# Tuning a minibinder against a C13 family peptidase from Vibrio parahaemolyticus

Target peptidase: MKIESLEINKVRVVESLRDNDVKTGEEIETHIRQISNVTDSTYLVKKTKNEFLGALDTIYHDAEPSDGIMLFLEVHGSKFGIEVNSEQIQWSELNQYLLKINEKIGLGLVIVFSCCFGAYYYKQTTLKVASPYFVMFGVDEKVYPDGLLFVNKALV

Starting minibinder: MSEEEFEFEEFELDEDESVKEVYDGEDKIRILYVNPPALLKKGGISEVLEEIKKFVSKKGPNNVIIFKSNSSLKVKLIIASEFLKYFQR

Predicted complex (target, then binder):
């Protein structure tokens, strides 16, 4: 087991947002390039459910054992799953894709749910399957991209 | 059905609390609650990131980090991306 030696060597930002949404995936990719030494970093924009799931399949196929992958999902969310182009992907359906990645790389998957209710993923998926991640980040409530007035320079 | 309570409401942070570790159920879901506005108020982004690092280093499946508060999604994403600095190759 390699958990105590987690080394992230791949970053994947998969964004599926509406045309008039704030493009949080583009913003976070720019920030990652400023703070990180990881050279294998990809920003993907997908417009349909099939394209989004296809991106996860590509990540799976390109993954190598012992990879550490930090995966940002820049999507809309609900308590029941994520939404891509007005199509629902239930947490259990999404889990099928994420579990494959994590198994292949040996439990080195770090998932960031950049959506409302992303914490519901763990509530809806962990009861009966192997762990689909090493770490996940999420929120248990509704969130807004522009936020409140305390936002700016906290992270330098 | 969307009104079902998943018991997140029972894991409250005090207004000044930056992080809090909680265990959900007997079987091994480790949750760290992070409150970004309290983090900003205390000037301690590095301190919160060290708590996240310590939490993750205790090992075990299903490490869940939940951001609480009305801070923006952008702030939460930046905090999450700073996690990368501790584990990049």
């Amino acid at each position: 087991m390699k958990i105590e030696s987690l080394e992230i060597n791949k970053v994947r930002v998969v964004e599926s947002l509406r045309d008039n949404d704030v493009k949080t995936g583009e913003e976070i990719e720019t920030h990652i390039r400023q703070i990180s030494n990881v050279t294998d970093s990809t920003y993907l924009v997908k417009k349909t459910k099939n394209e989004f799931l296809g991106a996860l399949d590509t990540i799976y196929h390109d993954a190598e054992p012992s990879d550490g992958i930090m995966l940002f999902l820049e999507v809309h969310g609900s308590k029941f799953g994520i939404e891509v182009n007005s199509e629902q992907i239930q947490w259990s359906e999404l889990n099928q894709y994420l579990l494959k990645i994590n198994e292949k790389i040996g439990l080195g998957l770090v998932i960031v749910f950049s959506c409302c209710f992303g914490a519901y993923y763990y509530k809806q998926t962990t009861l009966k399957v192997a762990s689909p991640y090493f770490v996940m980040f999420g929120v248990d409530e509704k969130v807004y991209p522009d936020g409140l007035l305390f936002v700016n320079k906290a992270l330098v | 059905m969307s009104e079902e309570e998943f018991e997140f409401e029972e894991f409250e942070l005090d207004e000044d609390e930056s992080v809090k570790e909680v265990y959900d159920g007997e079987d091994k879901i480790r949750i760290l609650y992070v409150n970004p506005p309290a983090l900003l108020k205390k000037g301690g982004i590095s301190e919160v990131l060290e708590e996240i690092k310590k939490f993750v280093s205790k090992k075990g499946p299903n490490n869940v980090i939940i951001f609480k508060s009305n801070s923006s999604l952008k702030v939460k994403l930046i905090i999450a991306s700073e996690f990368l600095k501790y584990f990049q190759r």

Every structure and every effect on binding described here came from computation rather than experiment.

## F67H

The binder with F67H was predicted to fall far short of the template, the best design so far. Phe67, in the binder's third strand, had rested against the target's Phe137 and shared a backbone hydrogen bond with Gly138. The mutant could not be placed reliably on the target, perhaps because the smaller, more polar histidine made a poor partner for Phe137.

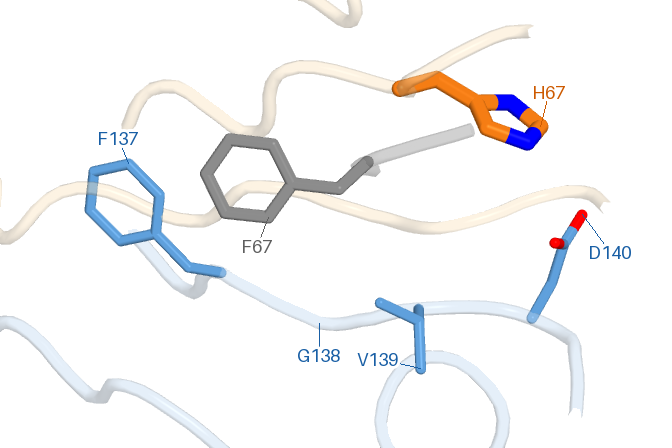
F67H overlaid on the template's pose near target Phe137 and Gly138, with the old side chain gray, the new one orange and target residues blue. Dashes in these pictures mark polar contacts in a single prediction; a bond that most other predictions lack is treated as absent in the text.

## A80S

Against the template, A80S likely lost on binding by a wide margin. Ala80, in the binder's second helix, had nestled against the target's Val112 and Phe137, and serine left no convincing model of the complex. A hydroxyl probably cost too much to bury between these greasy side chains.

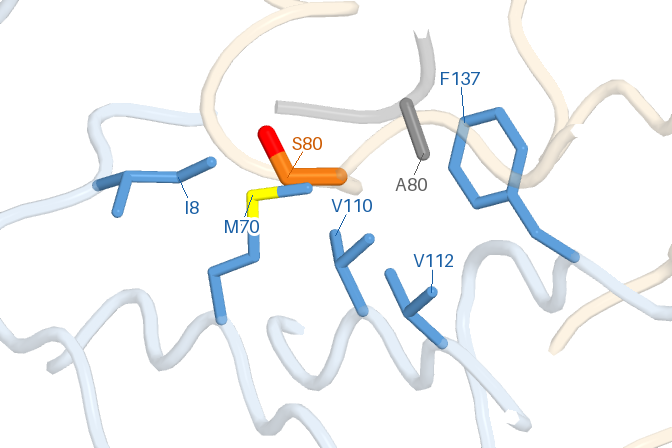
A80S overlaid on the template's pose near target Val110, Val112 and Phe137.

## I65S

With I65S introduced, predicted affinity for the target fell steeply. The binder's Ile65 had covered target Val135 and Phe137 while its backbone paired with Met136 and Gly138. The mutant's placement was uncertain. Serine can make the same backbone bonds, so the missing hydrophobic bulk was the likelier problem.

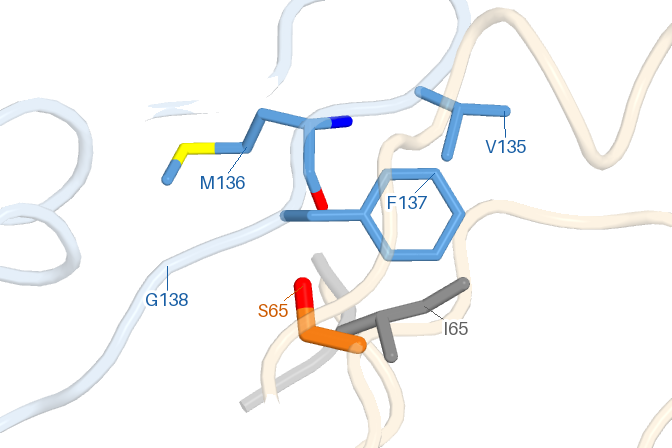
I65S overlaid on the template's pose beside target Val135 through Gly138.

## F6L and F8L

In this model, F6L with F8L appeared to leave the binder no better or worse at binding. In the binder's N-terminal loop, position 6 traded the target's Tyr120 and Lys123 for its Phe80. Leu8 kept target Ala119, Tyr120, Tyr122 and Lys123 but let go of Asp140. Aromatic rings seemed dispensable here, and neither substitution was kept.

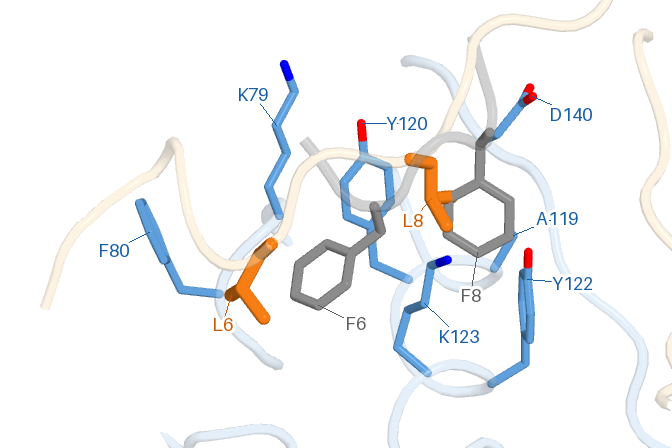
F6L and F8L near target Phe80, Tyr120, Tyr122 and Lys123, with the old binder overlaid on the new pose.

## S2V

The binder with S2V was predicted to match the template. Neither serine nor valine at this loop position touched the target consistently, which fit the tie despite some contact changes elsewhere. Ser2 stayed.

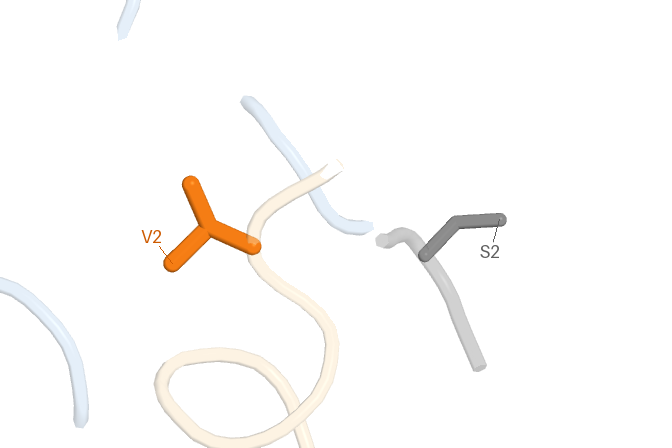
S2V with the old binder overlaid on the new pose and no target residue near enough to draw.

## I79V and L84N

Against the template, I79V with L84N likely lost heavily on binding. In the binder's second helix, Ile79 had no lasting hold on the target, whereas Leu84 had sat among target Ile8, Val11, Ser36 and Met70. No dependable complex emerged. A polar amide in that mostly hydrophobic pocket was the obvious suspect, though the two substitutions were not separated.

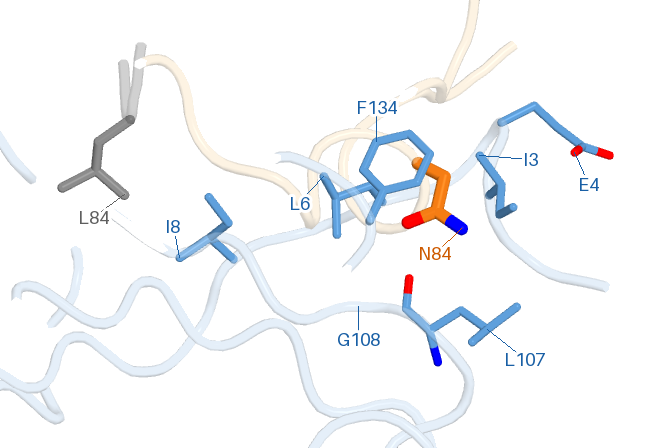
L84N overlaid on the template's pose, with target Leu6, Ile8, Leu107 and Phe134 drawn.

## M1Y and F8I

With M1Y and F8I introduced, predicted affinity rose. The binder's Met1 had touched target Phe80, and its Phe8 the patch around target Tyr122, yet neither replacement engaged the target persistently. Elsewhere, binder Asn62 reached target Leu127 and binder Glu82 reached target Ile35, while several loop contacts disappeared. The contacts did not clearly explain the gain, and neither substitution could be credited alone. This mutant became the template.

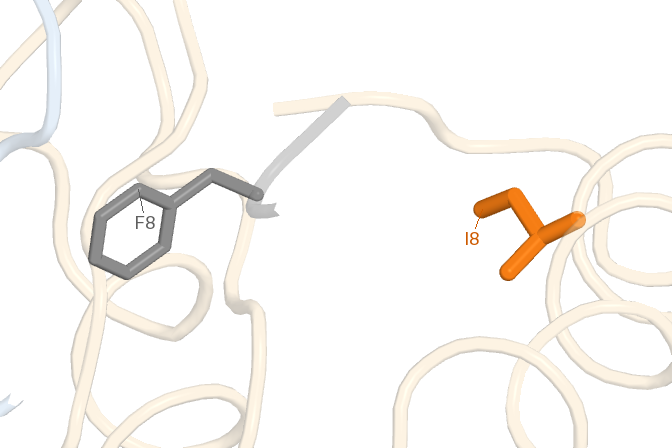
F8I with the old binder overlaid on the new pose and no target residue within drawing range.

## S71L and Q88V

In this model, S71L with Q88V appeared to leave the binder much worse at binding. Binder loop position 71 stayed clear of the target either way. Near the binder's C-terminus, Gln88 had leaned on target Ser36 and hydrogen-bonded to the backbone of Asn37. Valine, whose side chain cannot make that bond, lay against target Asn37 and Val38, and the binder settled differently. The lost bond may have mattered, but S71L could also have contributed.

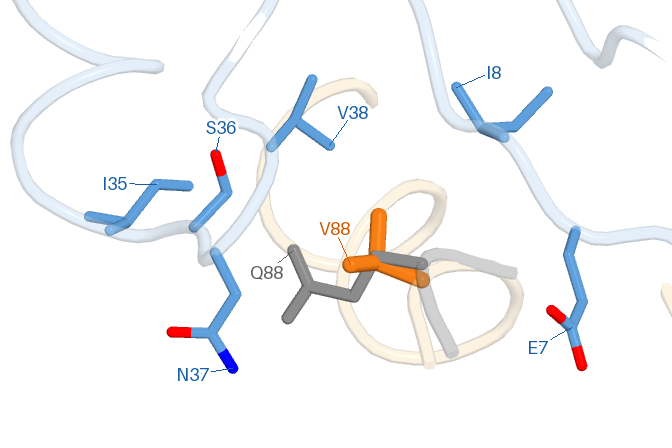
Q88V near target Ser36, Asn37 and Val38.

## L84P

The binder with L84P was predicted to underperform the template. Binder Leu84 had contacted the target's Ile8, Val11, Ile32, Ser36 and Met70, and proline kept only Ile8 and Met70. Proline also strains a helix. Together with the asparagine mutant, this suggested that the pocket needed a sizeable hydrophobic side chain.

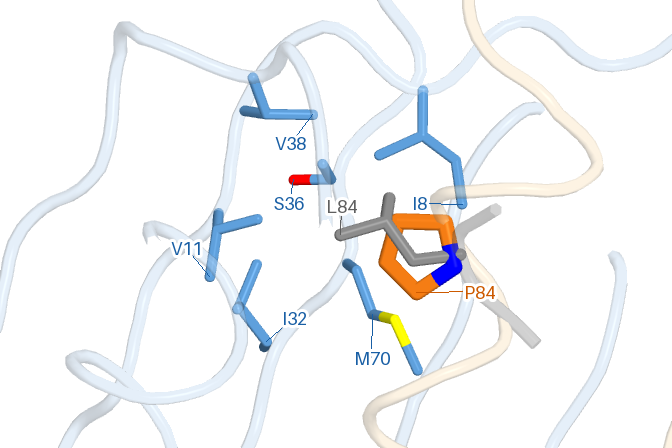
L84P among target Ile8, Val11, Ile32, Ser36 and Met70.

## I65V and F83T

Against the template, I65V with F83T likely lost badly on binding. On the binder's strand, Val65 kept the backbone pairing and target Phe137 but no longer reached Val135. On its helix, Thr83 gave up the contacts Phe83 had made with target Val110 and Phe137, and the binder changed position. Both substitutions removed hydrophobic bulk around the same target ring, so either or both could have been responsible.

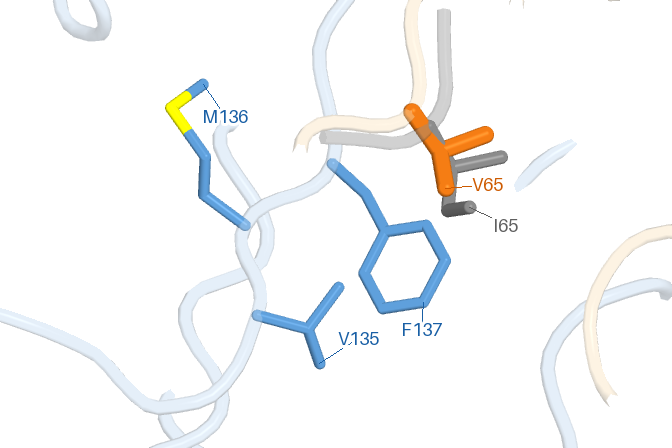
I65V beside target Val135, Met136 and Phe137.

## L73M

With L73M introduced, predicted affinity fell. Leu73, early in the binder's second helix, had touched target Ser114 and Val143. Methionine kept both and added Cys115, Val139 and a backbone hydrogen bond with Tyr144. However, binder Ile29 and Asn62 both lost target Leu127. That distant loss, or the cost of ordering a flexible side chain, may have outweighed the local gains.

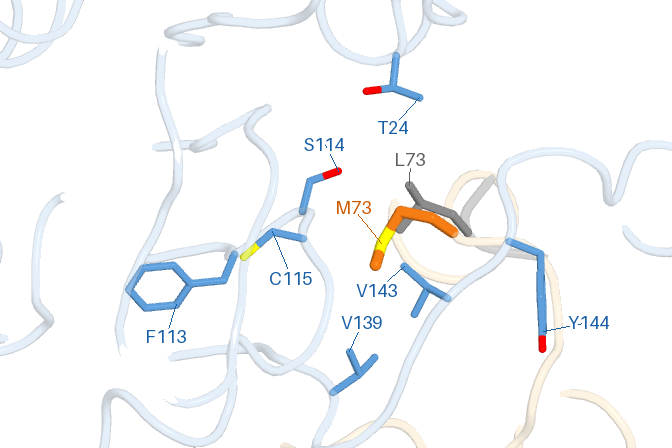
L73M near target Ser114, Cys115, Val139, Val143 and Tyr144.

## I78N

In this model, I78N appeared to leave the binder worse at binding. Ile78, in the binder's second helix, had rested against target His31, whereas asparagine touched target Leu155. Nearby, binder Ser81 lost target Phe72 and binder Glu82 lost target Ile35. A polar residue with a weak preference for helices may have loosened this stretch.

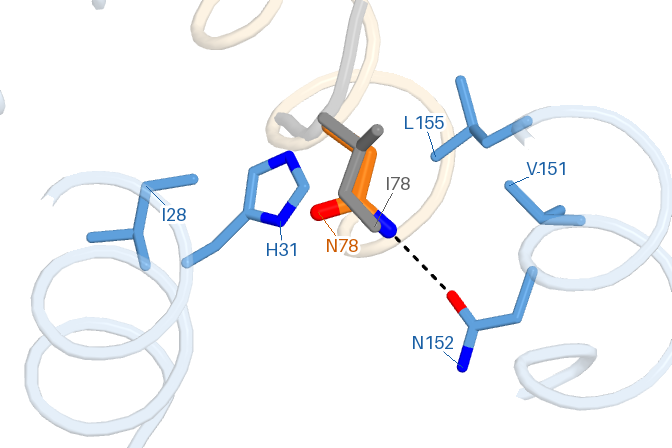
I78N near target Ile28, His31 and Leu155.

## I66F

The binder with I66F was predicted to trail the template. Ile66, in the binder's third strand, had contacted target Ala119 and Asp140. Phenylalanine kept Ala119 but exchanged Asp140 for Tyr122, and binder Ile29 and Asn62 again parted from target Leu127. The larger ring may have crowded this side of the strand.

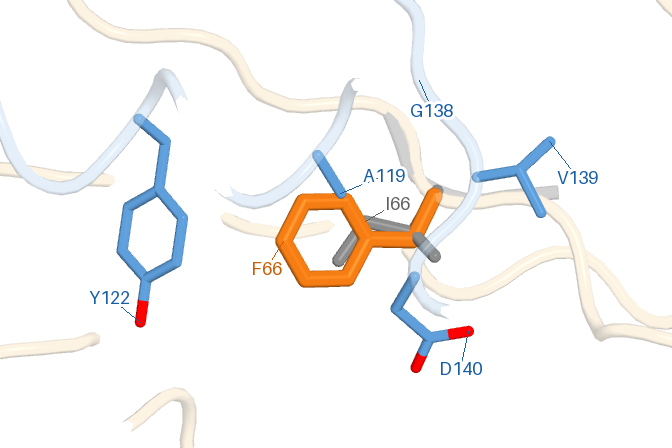
I66F near target Ala119, Tyr122 and Asp140.

## I29L

Against the template, I29L likely lost on binding. Ile29, in the binder's second strand, had spanned target Tyr122 and Leu127, but leucine reached only Tyr122. Farther off, binder Ser81 and Glu82 lost target Phe72 and Ile35, respectively. Since the two residues are isomers, shape probably mattered, and isoleucine's branch close to the backbone suits strands.

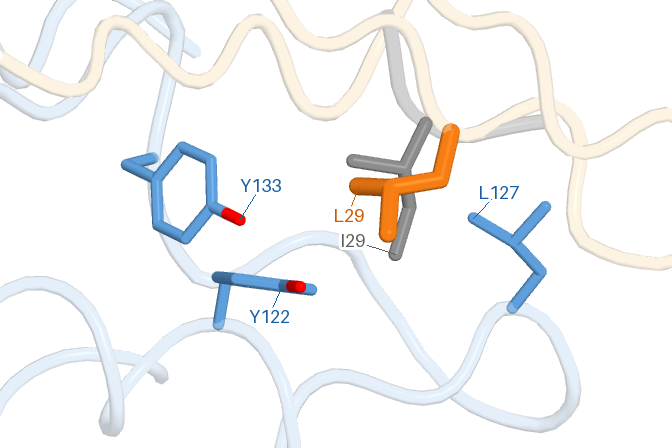
I29L near target Tyr122, Leu127 and Tyr133.

## G60T

With G60T introduced, predicted affinity rose. Gly60, in the loop before the binder's third strand, had only grazed target Phe134. Threonine settled against target Lys2, and the binder's neighboring Lys59 gained a backbone hydrogen bond with target Ile3. A modest side chain and a less flexible backbone may have helped this loop hold the target's N-terminus. G60T joined the template.

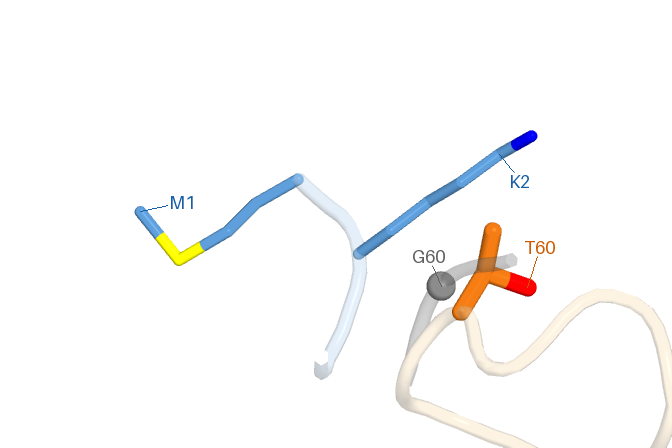
G60T beside target Met1 and Lys2.

## T60F and N62P

In this model, T60F with N62P appeared to leave the binder worse at binding. Binder Phe60 left target Lys2, and the backbone bond between binder Lys59 and target Ile3 vanished. Binder Asn62 had touched target Leu127 and hydrogen-bonded to Ser131 and the backbones of Tyr133 and Phe134. Proline, which cannot donate hydrogen bonds, merely rested against target Thr125 and Tyr133, and the binder moved. Either substitution could have unsettled the loop.

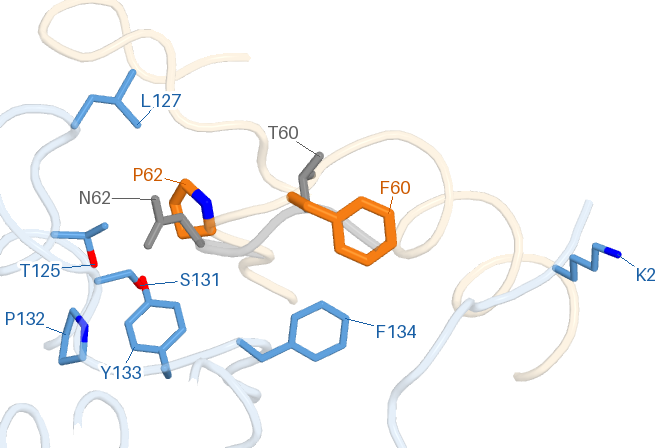
T60F and N62P near target Lys2, Thr125, Ser131, Tyr133 and Phe134.

## S81L

The binder with S81L was predicted to outbind the template. Ser81, in the binder's second helix, had touched target Ile28 and Phe72 and hydrogen-bonded to His31. Leucine gave up that bond and Ile28, fitting against His31, Ile32 and Phe72. Filling this largely hydrophobic space was apparently worth more than the polar contact, even with some losses elsewhere. S81L was kept.

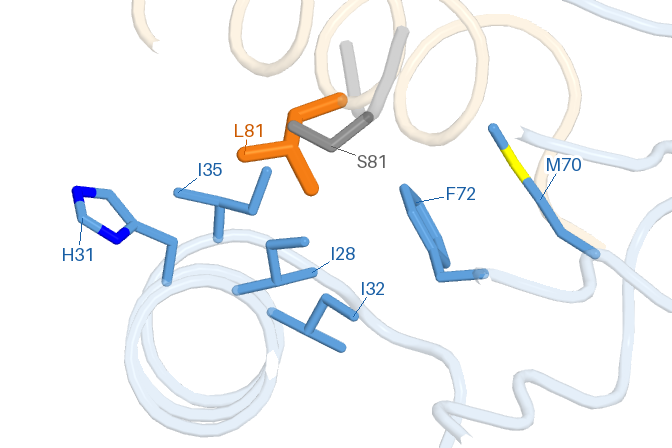
S81L among target Ile28, His31, Ile32 and Phe72.

## The final design

The best design carried M1Y, F8I, G60T and S81L. Its interface was modelled with confidence, and it was predicted to bind far better than the starting minibinder.

Final minibinder: YSEEEFEIEEFELDEDESVKEVYDGEDKIRILYVNPPALLKKGGISEVLEEIKKFVSKKTPNNVIIFKSNSSLKVKLIIALEFLKYFQR

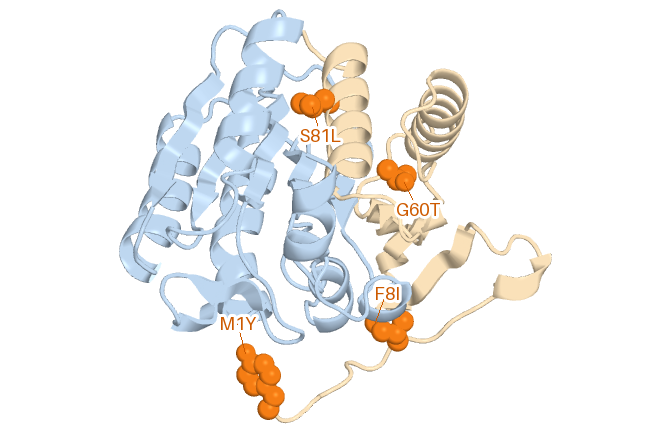
The final complex, with the target pale blue, the binder pale orange and side chains that differ from the start as orange spheres.

## What this target wants from a binder

The predictions favored a strand and a helix working together. Binder residues 62 to 67 paired with the target's backbone from Tyr133 to Gly138, with large hydrophobic side chains, Ile65 and Phe67, covering target Phe137. On the strand's other face, isoleucine was preferred over phenylalanine at binder position 66, and nearby it was preferred over leucine at 29, against target Tyr122 and Leu127.

Along the binder's helix, the models favored a small nonpolar alanine at 80 against target Val112, and leucines at 81 and 84 around target Ile32, Met70 and Phe72. Leu73 and Ile78 fared better than their replacements. Phe83 looked worth keeping, although it was only changed as part of a pair.

At the edges, the predictions favored threonine at binder position 60, beside the target's N-terminus. Paired substitutions gave more tentative support to the binder's hydrogen-bonding Asn62 and Gln88, while its own N-terminal loop tolerated change. The main things to avoid were polar replacements at hydrophobic contacts, proline in the helix, and assuming that extra local contacts mean tighter predicted binding.